# Shaping a minibinder against a Collinsella pyridoxamine 5'-phosphate oxidase family protein

Our target was a pyridoxamine 5'-phosphate oxidase family protein from Collinsella. Its site consisted largely of a long loop, rich in methionine and proline, with neighbouring helices and a strand alongside.

Here is the target's sequence: MRPMRLIKRQVTDADTIKNIVDSAQVLHVGAMDGDGMFVVPVNYGYRWHKKQDGAESLSLYLHSAREGRKAEAFFAGGTGGVRVAIELEEDRGNITGTFACAYSRSYRSIMGSGIVFAVDDPSEKEQALRLIMAHAAPDMPSPVFMPDALARVAIFRIDVDTLSAKERAPKQ

We began with this minibinder of 71 residues: MTAREWVSAFFGDISEFSDEAIELIYRFLREGDEEARRELERRGLARTIDGPVFIKLPSGATALVAMLDDQ

The binder met the site with a helix, three strands and their loops. Each variant was made from the best design so far, which we will call the template, and compared with it. All structures and rankings came from prediction, and none was measured in an experiment.

## L64->A

Let us start on the binder's third strand, where L64 was cut back to alanine. The leucine had rested against target F145, A149 and L150, while its backbone formed hydrogen bonds with V144 and M146.

The variant ranked far worse and could not be placed reliably on the target. Alanine can make the same backbone bonds, so the missing hydrophobic side chain was the likely cause.

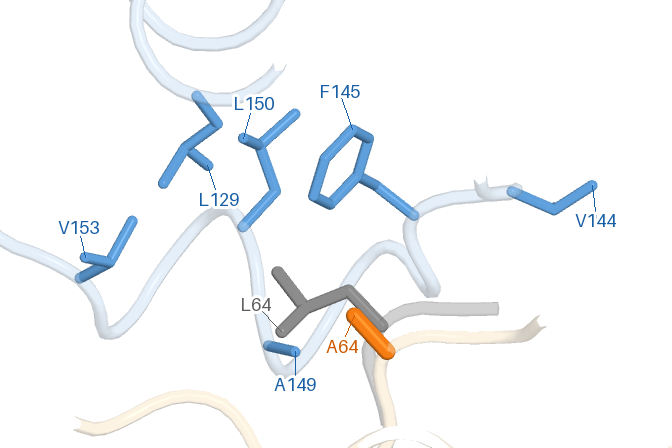
L64->A near target F145, A149 and L150, with the old side chain in gray, the new one in orange and target residues in blue. Each close-up shows one of several predicted models, with close polar atoms joined by dashes; a bond that most other predictions lack is treated as absent in the text.

## A61->V

On the same strand, binder A61, which only grazed target P141 and S142, became valine.

This ranked better and became the template. The valine packed against target V144, suggesting that its extra methyl groups reached a nonpolar surface that alanine could not.

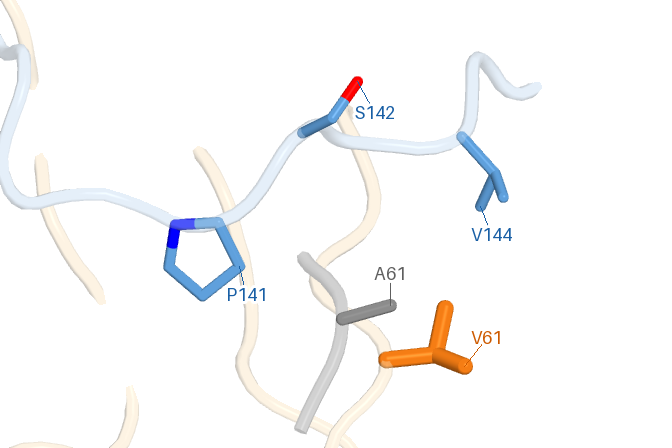
A61->V beside target P141, S142 and V144.

## L64->E

Next, glutamate replaced binder L64, whose side chain lay against target F145 and A149.

The ranking was far worse, and no convincing complex emerged. A carboxylate there would probably have to shed water without finding a partner for its charge.

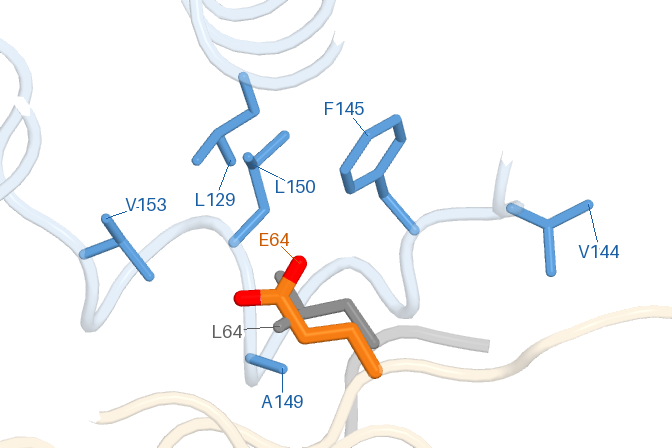
L64->E, laid onto the earlier design's pose, near target F145, A149 and L150.

## R47->Q

In the binder's first strand, R47 formed a salt bridge with target D139. This mutation made it glutamine.

The variant ranked worse, with its position on the target uncertain. Glutamine is shorter and neutral, so it presumably could not replace the attraction to the aspartate.

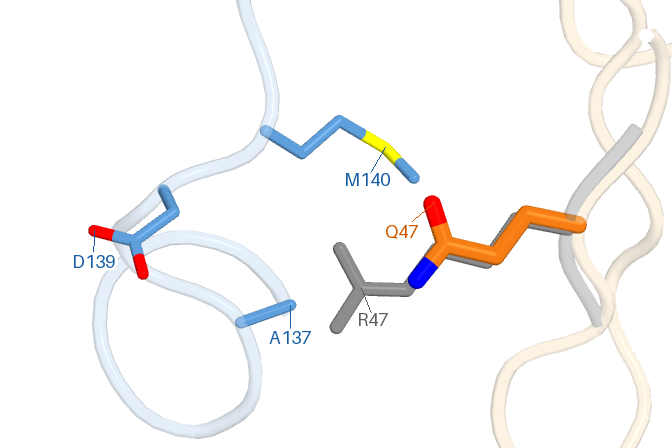
R47->Q with target A137, D139 and M140.

## M67->L

Binder M67, on the third strand, touched target S64, A65, R152 and V153. What happened when it became leucine?

It ranked far worse. There was no dependable model of the complex, so contacts could not tell us why. Possibly leucine's bulky, forked tip fitted poorly where flexible methionine had lain.

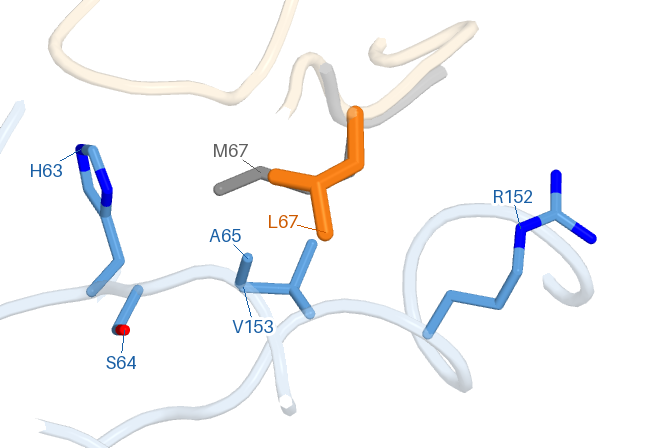
M67->L among target S64, A65, R152 and V153.

## A63->I

Isoleucine then took the place of binder A63, a third-strand residue in only glancing contact with target V144 and M146.

This one ranked worse. The isoleucine did pack on target M146, so the contacts alone did not explain the result.

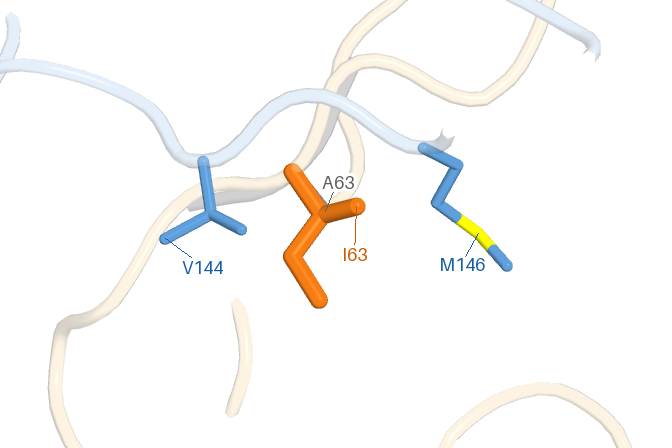
A63->I next to target V144 and M146.

## P52->L

We move to the binder's second strand, where P52, lying against target H63, became leucine.

The variant ranked better and took over as the template. L52 kept H63 and also reached target V153. Nearby, binder D50 gained hydrogen bonds to H63 and binder M67 came against it too, although binder I49 lost target M133. Longer reach may have helped, as may relieving a strand of proline's constraints.

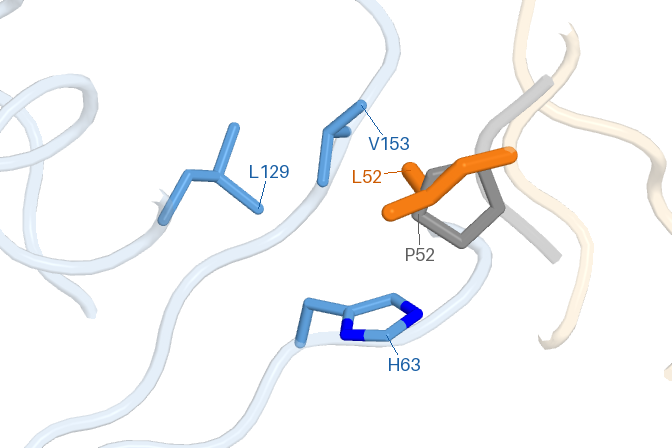
P52->L with target H63, L129 and V153.

## F54->K

Further along that strand, binder F54 sat against target M133, M140 and P143. It was changed to lysine.

The result ranked far worse, with no trustworthy placement. Methionines and proline offer an aromatic ring a broad nonpolar surface, which probably made a poor home for a charged amine.

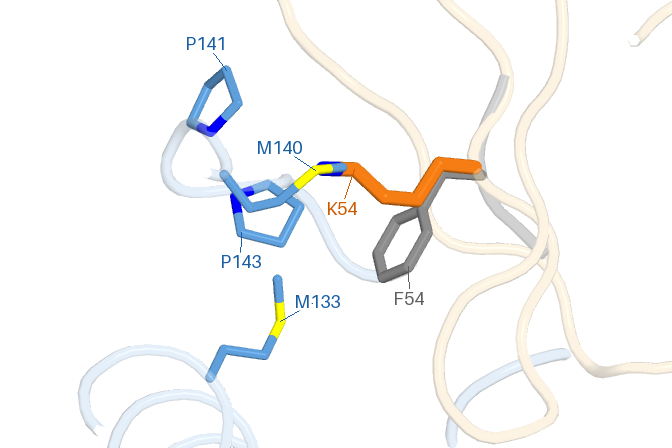
F54->K, laid onto the earlier design's pose, near target M133, M140 and P143.

## D50->A

Binder D50, in a loop, hydrogen-bonded to target N43 and H63, and it also met H63 through packing and a backbone bond. Here it became alanine.

That ranked far worse. A50 made backbone hydrogen bonds to both residues and touched N43, but binder L52 lost target V153 and binder M67 lost target H63. Backbone bonds apparently could not stand in for the carboxylate, which may have held this region in register.

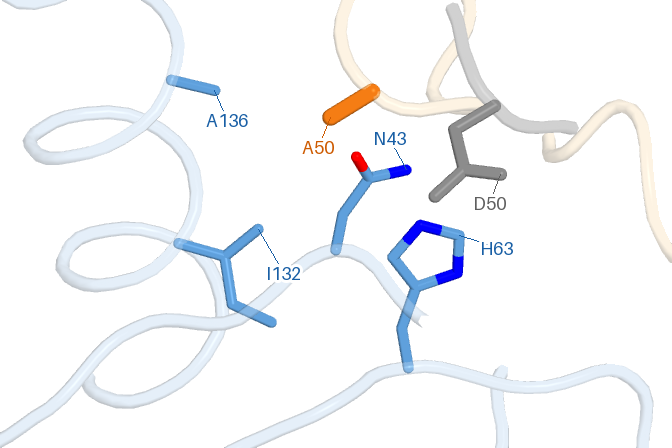
D50->A facing target N43 and H63.

## T62->P

Back on the third strand, proline replaced binder T62, which touched target M140 and shared a backbone hydrogen bond with V144.

Proline ranked better and was carried forward. It packed against target M140, P141 and P143 and kept the V144 bond, as proline can through its carbonyl. Binder L52 shifted from target V153 to M133, while binder D50 lost its backbone bond to H63 and binder A63 drew away from M146. The wider contact with the loop may have helped, but with so much shifting, the cause was unclear.

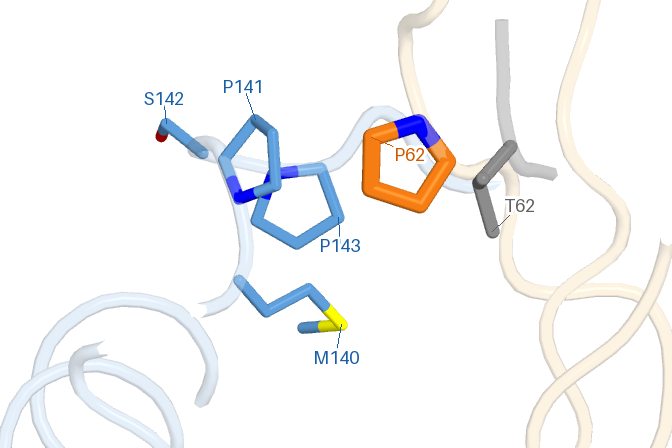
T62->P against target M140, P141 and P143.

## F10->Y

In the binder's first helix, F10 leaned on target M146. Mutating it to tyrosine added a hydroxyl.

The variant ranked better, giving us a new template. Y10 retained M146 while packing against target D148 and hydrogen-bonding to it. The likely benefit was a polar contact gained without giving up the ring.

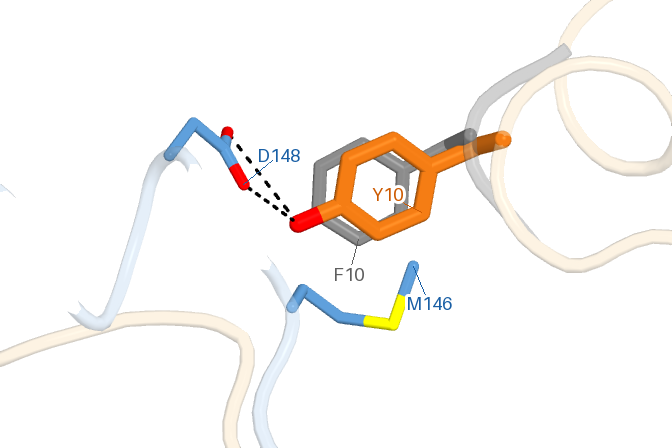
F10->Y beside target M146 and D148.

## L64->I

Binder L64, still against target F145 and A149, was now exchanged for its isomer, isoleucine.

It ranked worse. I64 kept the backbone bonds and F145, but touched target P143 in place of A149. Among several shifts elsewhere, binder R47 lost its salt bridge to target D139. Branching next to the backbone may have changed how the binder sat.

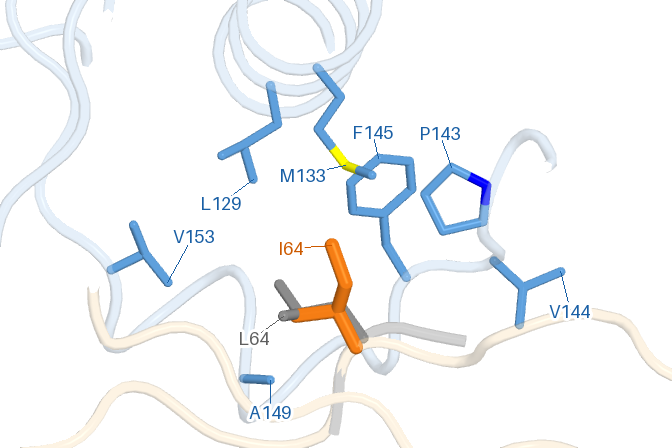
L64->I among target P143, F145 and A149.

## V65->A

The neighbouring binder residue, V65, just brushed target M146 and A149. It was shortened to alanine.

The shorter version ranked worse. Those faint contacts persisted, but binder Y10 lost its hydrogen bond to target D148. Valine suits strands, and it may have supported the fold that positioned the helix.

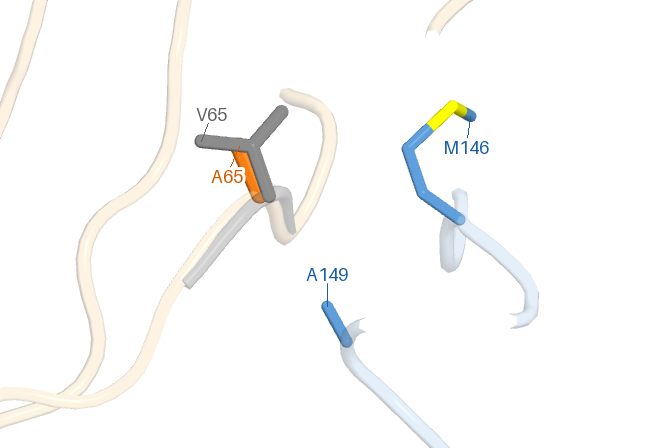
V65->A near target M146 and A149.

## P62->K

Lysine was then substituted for binder P62, which lay along target M140, P141 and P143.

The two ranked about the same, and the template kept proline. K62 held on to M140 and the backbone bond with target V144, while nearby contacts rearranged. So proline's extra packing seemed dispensable, and its earlier advantage may have come partly from removing threonine.

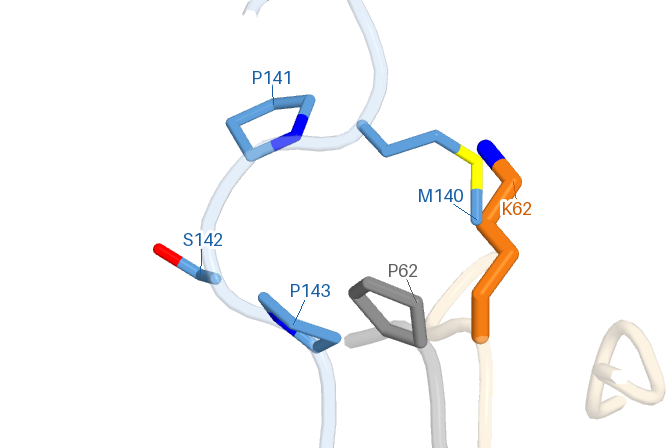
P62->K alongside target M140, P141 and P143.

## M67->N

Binder M67, at this point touching target S64, A65 and V153, became asparagine.

The ranking was essentially unchanged, so methionine stayed. N67 kept V153 and hydrogen-bonded to the backbone of target R152, a residue that binder D70 now touched as well. That bond may have offset the lost packing, an option the similarly sized leucine lacked.

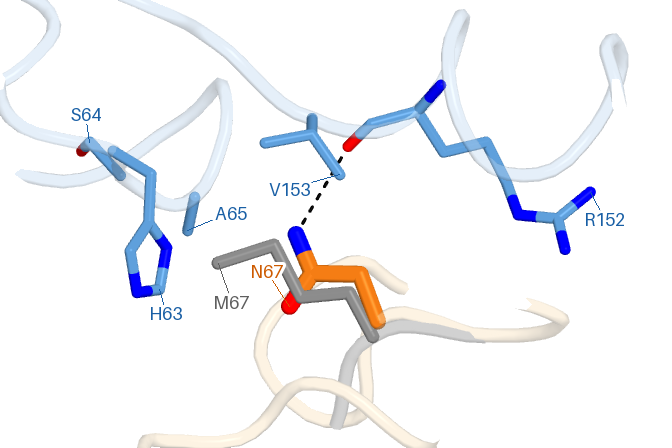
M67->N with target S64, A65, R152 and V153.

## A63->L

We return to binder A63, which scarcely reached target V144 and M146, this time with leucine.

The variant ranked worse. L63 packed on target V144, F145 and M146, yet binder Y10 lost both its packing and its hydrogen bond with target D148. Taken with the isoleucine result, this suggested that bulk here disturbed the fit despite adding contacts.

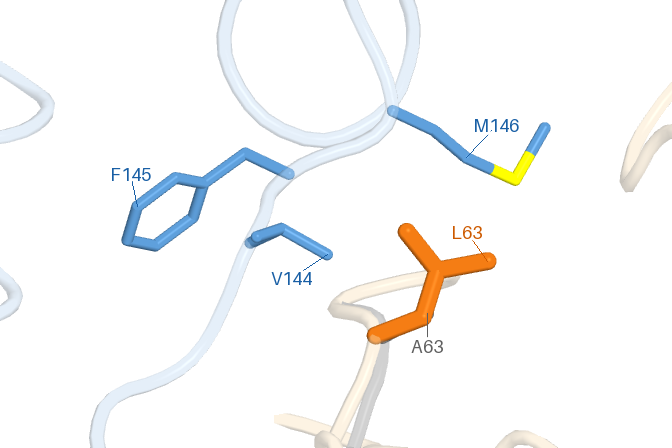
A63->L against target V144, F145 and M146.

## L64->M

Methionine replaced binder L64, the residue resting on target F145 and A149.

It ranked about level with the template, which kept leucine. M64 preserved both contacts and the backbone bonds, and extended to target L129. A flexible nonpolar chain, unbranched near the backbone, could apparently do leucine's job.

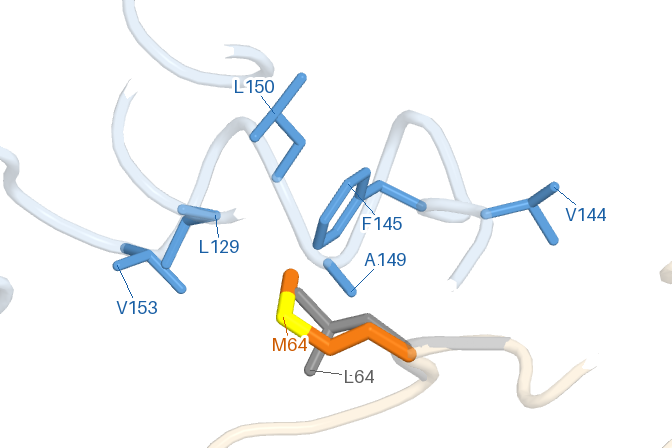
L64->M near target L129, F145 and A149.

## F10->Y/P52->L/A61->V/T62->P

The best design overall carried F10->Y/P52->L/A61->V/T62->P. It ranked far better than the start, and its interface was predicted with confidence.

Here is its sequence: MTAREWVSAYFGDISEFSDEAIELIYRFLREGDEEARRELERRGLARTIDGLVFIKLPSGVPALVAMLDDQ

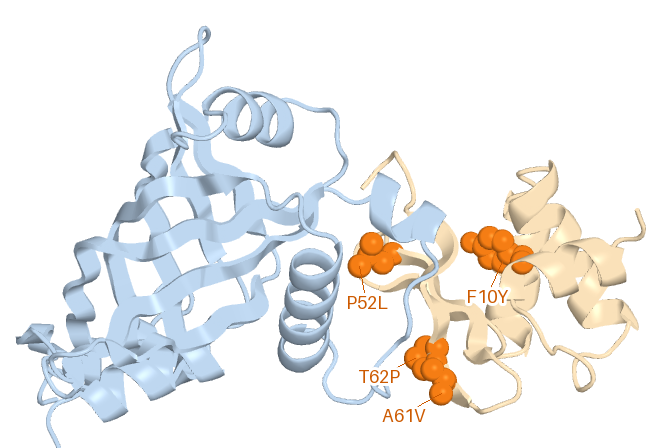
The whole final complex, with the target in pale blue, the binder in pale orange and side chains that differ from the start as orange spheres.

So what did this target want from a binder? The predictions favored a strand that paired its backbone with target V144 and M146, supported by hydrophobic side chains. That meant leucine or methionine at binder position 64, valine at 61, and phenylalanine at 54 against target M133, M140 and P143. Leucine at binder position 52 covered target H63 and M133.

Around that core, they favored matched polar partners: binder R47 for target D139, binder D50 for target N43 and H63, and binder Y10 for target D148. Binder position 62 accepted proline or lysine, and position 67 methionine or asparagine, while 63 did best as alanine and 65 as valine.

The predictions argued against charge at binder positions 54 or 64, alanine or isoleucine at 64, bulk at 63, leucine at 67, and removing the charged side chains at 47 or 50.